# Antibody substitutions against a Haloarcula output domain protein

The target is the halobacterial output domain-containing protein from Haloarcula.

Target sequence: MSKSNRRSTDGGSSPPMNVTRKQFDWSETRPSAAVTEHISAITGREQTAFAPLYETIDPEALDSLIDSSDRSTPVSISFEYAGHSVTVRSDGELVVKAPSASIGR

Starting antibody Fv, numbered sequentially along each chain: VH: QVQLQQWGAGLLKPSETLSLTCAVYGGSFSGYFYSWIRQPPGKGLEWIGEIDDGGSTNYNPSLKSRVTMSVDTSKNQFSLKVSSVTAADTAVYFCARAYEESVILTVWGKGTTVTVSS VL: QSVLTQPPSASGTPGQRVSISCSGSSSKIGSYFVWWYQQLPGTAPKLLIFGNDLRPSGVPDRFSGSKSGTSASLAISGLRSEDEADYYCAAEDGSSGGEVFGTGTKVTVL

In silico complex, binder last:
Amino acid sequence: MSKSNRRSTDGGSSPPMNVTRKQFDWSETRPSAAVTEHISAITGREQTAFAPLYETIDPEALDSLIDSSDRSTPVSISFEYAGHSVTVRSDGELVVKAPSASIGR
Amino acid sequence: QVQLQQWGAGLLKPSETLSLTCAVYGGSFSGYFYSWIRQPPGKGLEWIGEIDDGGSTNYNPSLKSRVTMSVDTSKNQFSLKVSSVTAADTAVYFCARAYEESVILTVWGKGTTVTVSS
Amino acid sequence: QSVLTQPPSASGTPGQRVSISCSGSSSKIGSYFVWWYQQLPGTAPKLLIFGNDLRPSGVPDRFSGSKSGTSASLAISGLRSEDEADYYCAAEDGSSGGEVFGTGTKVTVL
Repeated sequence: MSKSNRRSTDGGSSPPMNVTRKQFDWSETRPSAAVTEHISAITGREQTAFAPLYETIDPEALDSLIDSSDRSTPVSISFEYAGHSVTVRSDGELVVKAPSASIGR
Repeated sequence: QVQLQQWGAGLLKPSETLSLTCAVYGGSFSGYFYSWIRQPPGKGLEWIGEIDDGGSTNYNPSLKSRVTMSVDTSKNQFSLKVSSVTAADTAVYFCARAYEESVILTVWGKGTTVTVSS
Repeated sequence: QSVLTQPPSASGTPGQRVSISCSGSSSKIGSYFVWWYQQLPGTAPKLLIFGNDLRPSGVPDRFSGSKSGTSASLAISGLRSEDEADYYCAAEDGSSGGEVFGTGTKVTVL
């Protein structure tokens, strides 16, 4: 059982790693792979430490939506994964935010 | 801002048990991994172990036989005990909180100097 | 047991670039990611770089990280006197799941 399956309700308010952004070339890297790779980068844990992405979002659907965005209009897909808010943008940007602080701050 | 305050006895005799406590202020205790790290005088950092808010532990194999960590969630505290100390256990001991449920340590206590006399 | 090896020291004059290597045996860097701590004299360590090359907010962009294979590097460009500190790389130990620290590098500003 991976220790990383637990979620934080308040810890994401720490400034140093609260929001991370990384630029990808979607012709070189699948968005679904970029998501799991980046979560591993910010946590220092291997990808096997997290529940599989498909339990949250269909990886092929994510990849297809980003790939189909050859139009001039930007596409942005957001979801929660591994305790983080993830946003994949068709322009190559991946944004990952730590969980929101609980109400009552 | 989140802060860690740590305390415990700083002078021990050989064979005694080292006991340190760390308290979390200004933020949530739940949902994080917590670690103890030590640094002998003039030496590098050595990871001792980690504990989550449910009390599940993971220890450095080289120290595992002598180390016990615990949590007290009602006080937002976690503790370290190292049994059967020797002069080799003389070090500055730090508590730290990880980024979420990771091993990357983003918040550190100020350290407690522990000296084991001869 | 597990060791990430760093040079014991590095030095430069103000304005120079200093690089610190971090290398390990295979399983210690098996997580693919390395992070770095800065420890100023008499203080606790502080996270400086994570995810090989990402900077926490508040860390100046003259600090940069990289990784190639089982070797990682921290670079300090535009060296300043306040950069005089000990620097430690770190990674997940692939066998235990715990943290392993590098041996540490003392940076001296001449």

All structures and outcomes here are computed predictions, and none has been confirmed by experiment.

## Around CDR-L2 and CDR-L3

Problem: Round 1 makes the substitution light G51L in CDR-L2. How does it compare with the starting design?

Solution: It ranks lower, so the start remains the running best. The glycine only grazes target A41, and with leucine the complex cannot be modelled reliably. There may be too little room for a large side chain beside this target helix.

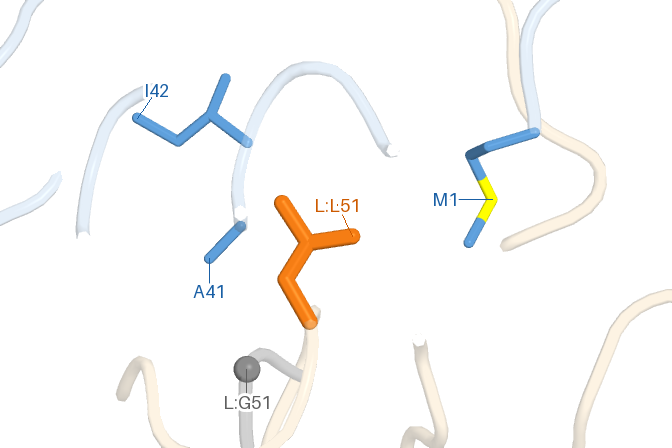
Light G51L near target A41 and I42, with the old residue in gray, the new side chain in orange and target residues in blue. The close-ups each come from a single predicted structure, whose polar contacts are dashed; the text follows the consensus of the predictions, so the two can differ.

Problem: What does the framework substitution light F50V do in round 2?

Solution: It is predicted to weaken binding. Phenylalanine rests against target M17, T20 and I42, whereas the valine variant has no dependable placement. Valine is probably too short to cover this largely nonpolar patch.

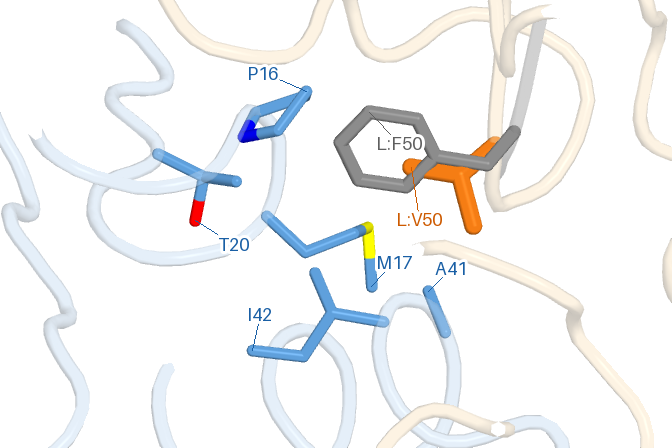
Light F50V with target M17, T20 and I42.

Problem: Round 3 tries light E92G in CDR-L3. How does it rank?

Solution: About the same, and it is not kept. The salt bridge to target R45 disappears, leaving glycine just brushing target G44. Heavy S102 and V103 gain backbone hydrogen bonds to target R45 and T43, which may offset this and the polar contacts lost by heavy E100 and E101.

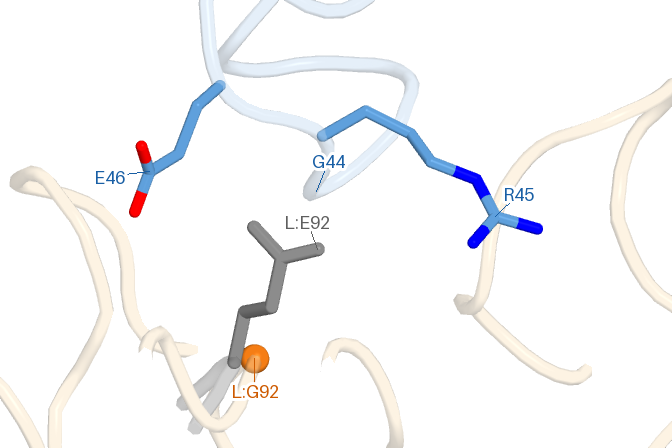
Light E92G beside target G44, R45 and E46.

Problem: What follows when round 4 pairs heavy V103D in CDR-H3 with light F50V?

Solution: A predicted loss. Heavy V103 lightly touches target T43, G44 and R45 beforehand, but the variant's contacts are uncertain. Since light F50V ranks lower by itself, the aspartate's share cannot be judged.

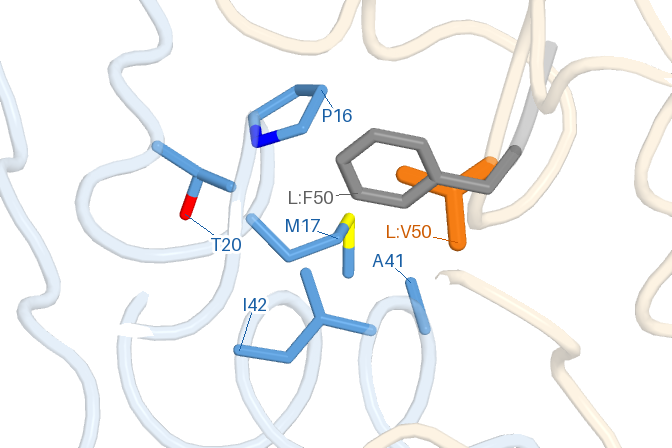
Light F50V, one of the paired substitutions, near target M17, T20 and I42.

## CDR-H3 and the first loop of each chain

Problem: How does heavy S102E, in CDR-H3, fare in round 5?

Solution: The design ranks lower. Serine sits against target T43, and the glutamate variant yields no trustworthy complex. A long, charged side chain may not fit so near the end of the target helix.

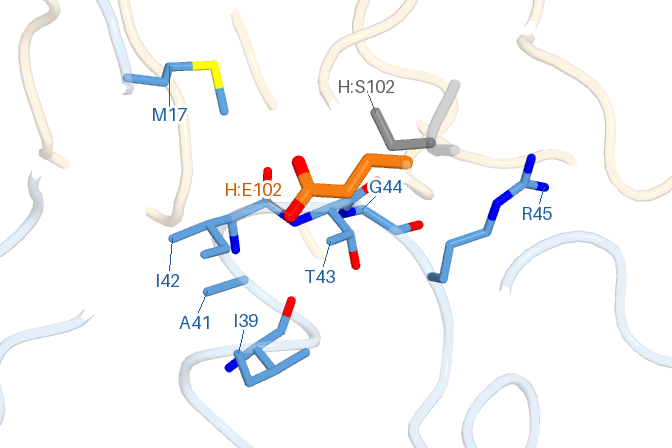
Heavy S102E laid onto the earlier design's pose, near target T43, G44 and R45.

Problem: Round 6 alters the neighboring residue with heavy E101S. What is the result?

Solution: Predicted binding hardly changes, and the start stays the running best. Glutamate's salt bridge to target R6 and backbone hydrogen bond to target R45 are gone. The antibody shifts, and heavy S102 and V103 form hydrogen bonds around target T43 and R45, possibly compensating.

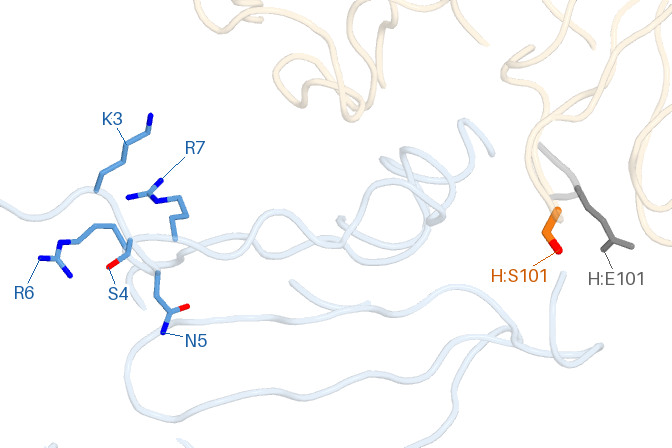
Heavy E101S with target residues K3 through R7.

Problem: Round 7 combines heavy F33S in CDR-H1 with light G30S in CDR-L1. Where does the pair rank?

Solution: Higher, and both substitutions enter the running best. Heavy F33 leans on target K3 and light G30 skims target E46, while neither serine holds a steady contact in the shifted complex. The contacts do not explain the gain, and neither substitution can be credited alone.

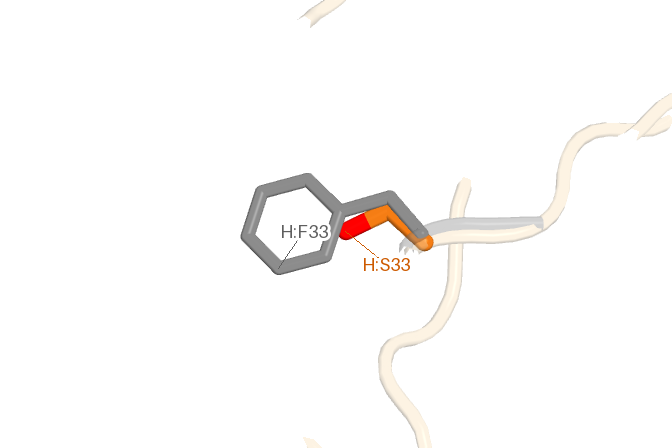
Heavy F33S, with the old binder laid onto the new pose and no target residue close enough to draw.

Problem: What do heavy S28Y in CDR-H1 and heavy Y99M in CDR-H3 do together in round 8?

Solution: They rank level with the running best and are set aside. Heavy Y99 lies against target M17, I42, H84 and A98, hydrogen bonding to H84 and the M17 backbone. Methionine lacks the hydroxyl and contacts target A98 and P99. New contacts, from heavy Y28 to target S102 and light Y32 to target E46, may make up the difference.

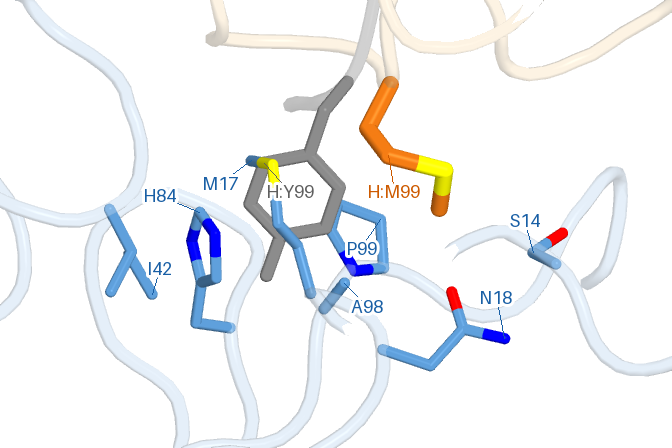
Heavy Y99M among target M17, I42, H84, A98 and P99.

Problem: Round 9 introduces light Y32A in CDR-L1. What happens?

Solution: It is predicted to strengthen binding and is carried forward. Neither tyrosine nor alanine touches the target consistently, so direct contacts offer no explanation.

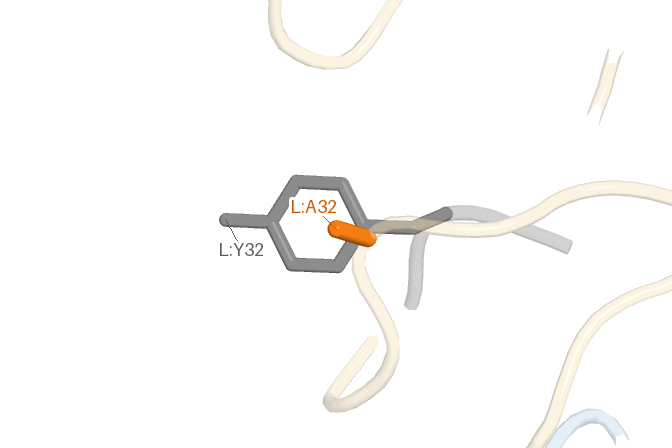
Light Y32A, with no target residue near enough to show.

## Contacts along target E37 to E46 and the interface rim

Problem: How does heavy I104V, in CDR-H3, compare in round 10?

Solution: It ranks below the running best. Isoleucine spans target M17, T43 and G44, but valine reaches only M17 as the antibody shifts. The extra carbon appears to help bridge these two target segments.

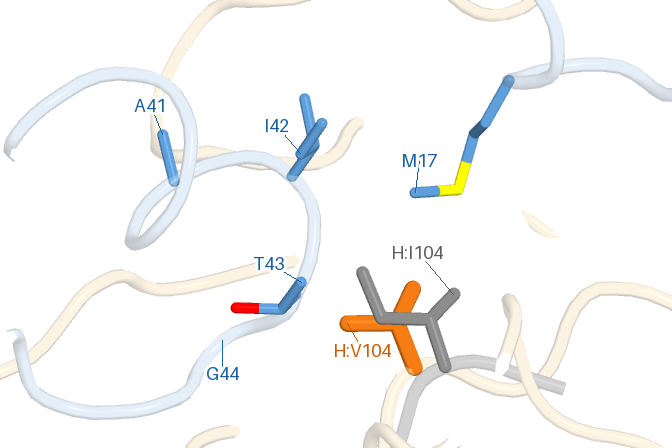
Heavy I104V with target M17, T43 and G44.

Problem: Round 11 joins heavy V103H to light E92S. What is predicted?

Solution: A large loss. In the running best, heavy V103 rests on target G44 and shares a backbone hydrogen bond with target T43, while light E92 pairs with target R45. Neither replacement keeps a steady contact, and heavy S102 loses its hydrogen bonds too. Histidine may unseat the loop, though the two effects cannot be separated.

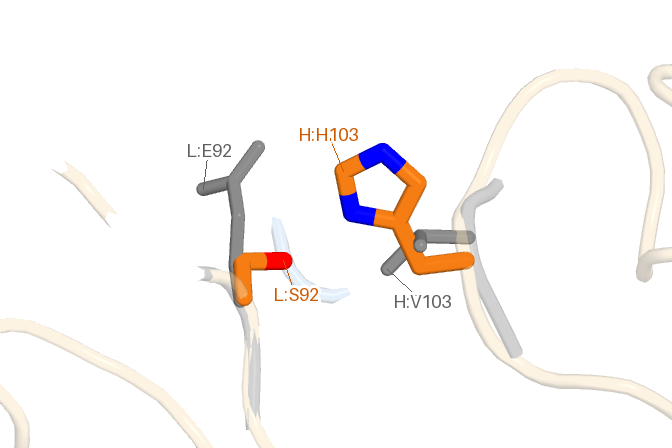
Light E92S and heavy V103H, with the old binder laid onto the new pose and no target residue in drawing range.

Problem: What comes of heavy G26R, in CDR-H1, in round 12?

Solution: The ranking is essentially unchanged, so glycine stays. It has no stable target contact, and arginine merely grazes target D10. Heavy Q1 gains contact with target S13, but heavy I104 leaves target M17 and light S57 loses its hydrogen bond to target P16, perhaps an even trade.

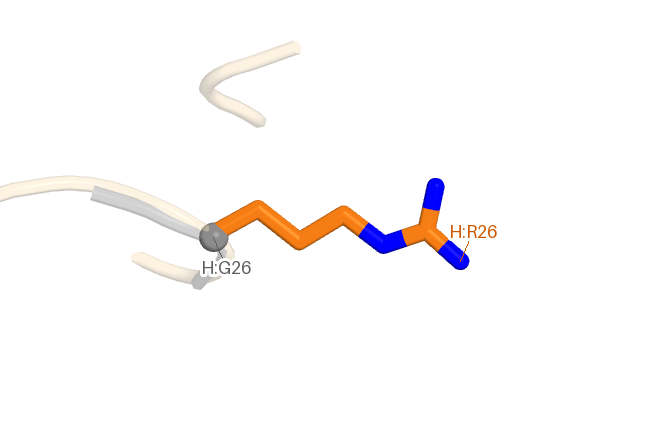
Heavy G26R, with the old binder laid onto the new pose and no target residue close enough to appear.

Problem: Round 13 tests light E92N. How does it fare?

Solution: It is predicted to weaken binding. Asparagine exchanges the salt bridge with target R45 for a hydrogen bond to the target G44 backbone, and heavy Y99 and E100 move off target H84. Glycine is tolerated here in the starting design, so this shift may matter more than the missing charge alone.

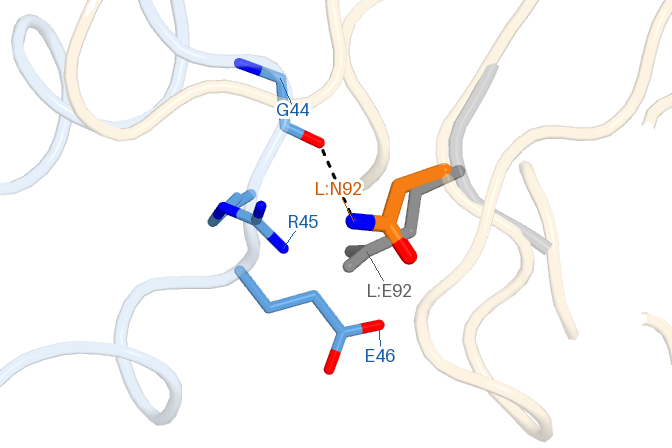
Light E92N beside target G44, R45 and E46.

Problem: Where does heavy Y99I with light F50W rank in round 14?

Solution: Lower than the running best. Isoleucine retains only target A98 from tyrosine's partners and loses its hydrogen bonds. Tryptophan still meets target T20 and I42. Both positions give up target M17, a plausible cause, although neither substitution is tested alone.

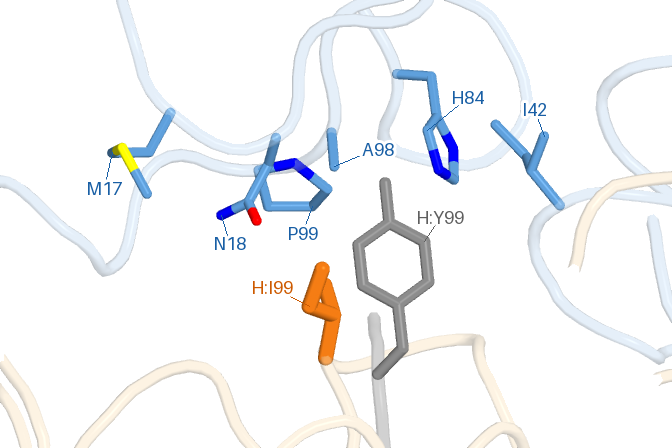
Heavy Y99I among target M17, I42, H84 and A98.

Problem: Round 15 makes light S30Y and light F33D in CDR-L1. What is their effect?

Solution: The pair ranks far lower. Light S30 by now hydrogen bonds to target E46, a contact tyrosine loses. Light F33 lies across target E37, S40 and A41, whereas aspartate holds only A41. Lost aromatic coverage and a negative charge near target E37 could both contribute, as could the lost serine bond.

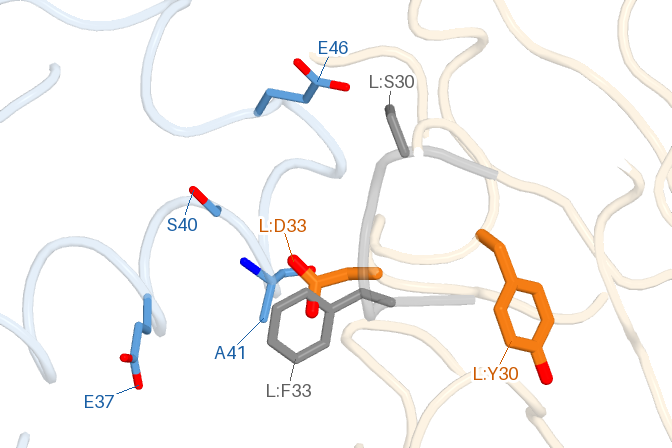
Light F33D and S30Y with target E37, S40, A41 and E46.

## The tip and base of CDR-H3

Problem: What does heavy V103G do in round 16?

Solution: It brings a large predicted loss. Valine contacts target G44 and bonds to the target T43 backbone, while the glycine variant cannot be placed with confidence. Glycine could make the same backbone bond, so valine's size and restricted flexibility probably help position the loop.

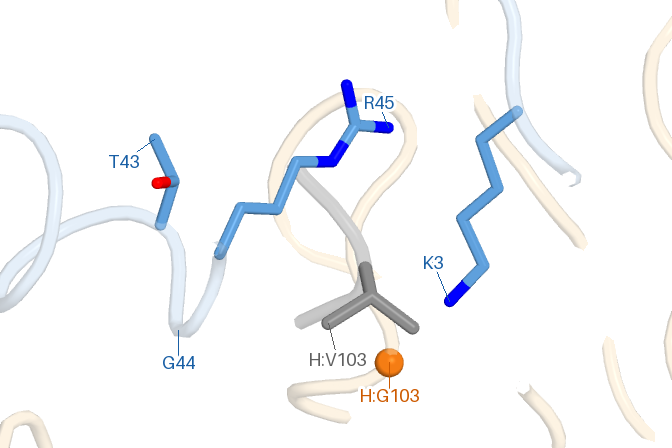
Heavy V103G near target T43, G44 and R45.

Problem: Round 17 tries heavy S102L. How does it compare?

Solution: Binding is predicted to weaken sharply. Serine nestles against target T43 and hydrogen bonds to target T43 and R45, but leucine gives no reliable complex. With glutamate also ranking lower, the position seems to need a small side chain, perhaps with a hydroxyl.

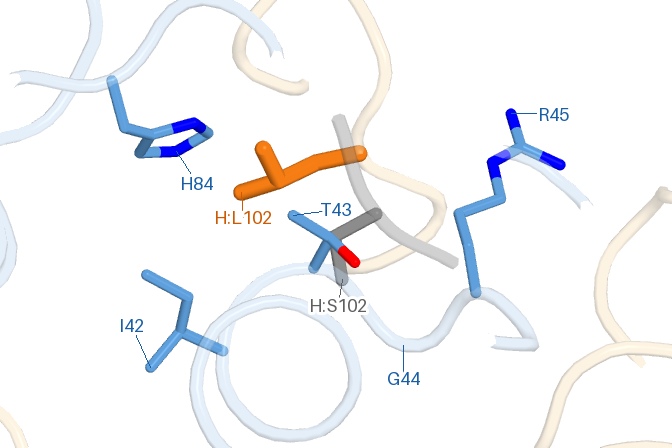
Heavy S102L near target T43, G44 and R45.

Problem: Round 18 places heavy R97L at the base of CDR-H3. What is the outcome?

Solution: It ranks far higher and becomes the running best. Arginine has no lasting target contact, whereas leucine settles against target P15, joined by heavy V2 and Y32. Heavy Y99 now hydrogen bonds to the target P15 backbone, giving up its bonds to target M17 and H84 and its contact with target I42. Replacing a charge with a nonpolar side chain plausibly creates a pocket for the proline ring.

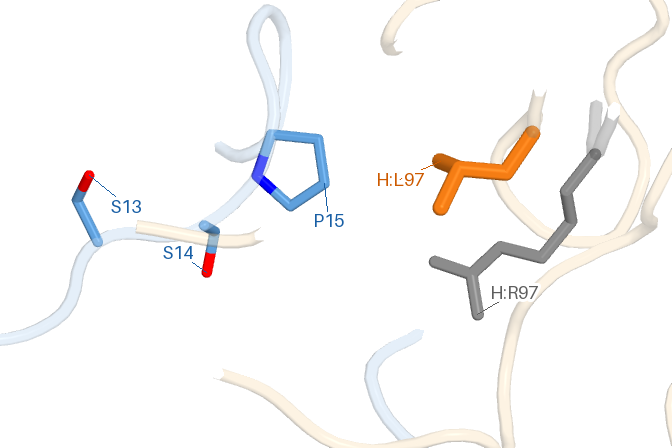
Heavy R97L with target S13, S14 and P15.

## The whole interface

The best design overall carries heavy F33S and R97L with light G30S and Y32A. It ranks far higher than the start, and its interface is predicted with confidence.

Final sequence: VH: QVQLQQWGAGLLKPSETLSLTCAVYGGSFSGYSYSWIRQPPGKGLEWIGEIDDGGSTNYNPSLKSRVTMSVDTSKNQFSLKVSSVTAADTAVYFCALAYEESVILTVWGKGTTVTVSS VL: QSVLTQPPSASGTPGQRVSISCSGSSSKISSAFVWWYQQLPGTAPKLLIFGNDLRPSGVPDRFSGSKSGTSASLAISGLRSEDEADYYCAAEDGSSGGEVFGTGTKVTVL

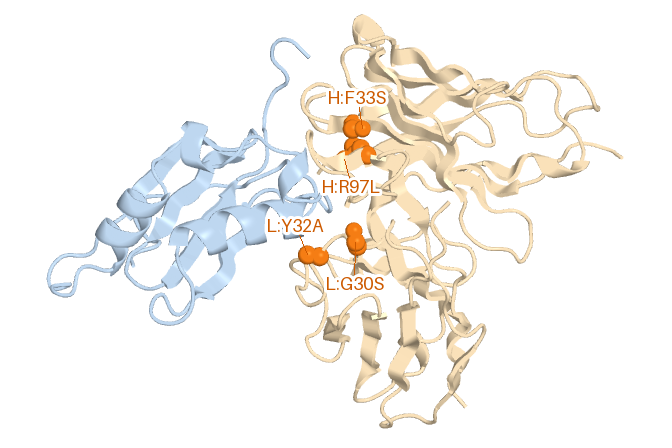
The final complex, with the target in pale blue, the binder in pale orange and side chains that differ from the start as orange spheres.

The predictions favor a largely nonpolar surface around target P15 and M17. Leucine at heavy 97 meets the proline alongside heavy V2, Y32, Y99 and V107, while heavy I104 and light F50 cover target M17 and I42. At target T43 and G44, they favor a small serine at heavy 102 and a branched valine at heavy 103, both hydrogen bonded to the target backbone.

Aromatic light F33 along the target helix and acidic light E92 against target R45 also look worth keeping, with less certainty: the former is changed only in a pair, and the latter tolerates glycine in the starting design. Heavy Y99 likewise gives way to methionine in one pair without a predicted loss.

The predictions argue against larger side chains at heavy 102, leucine at light 51, glycine at heavy 103, and shortening heavy I104 or light F50 to valine.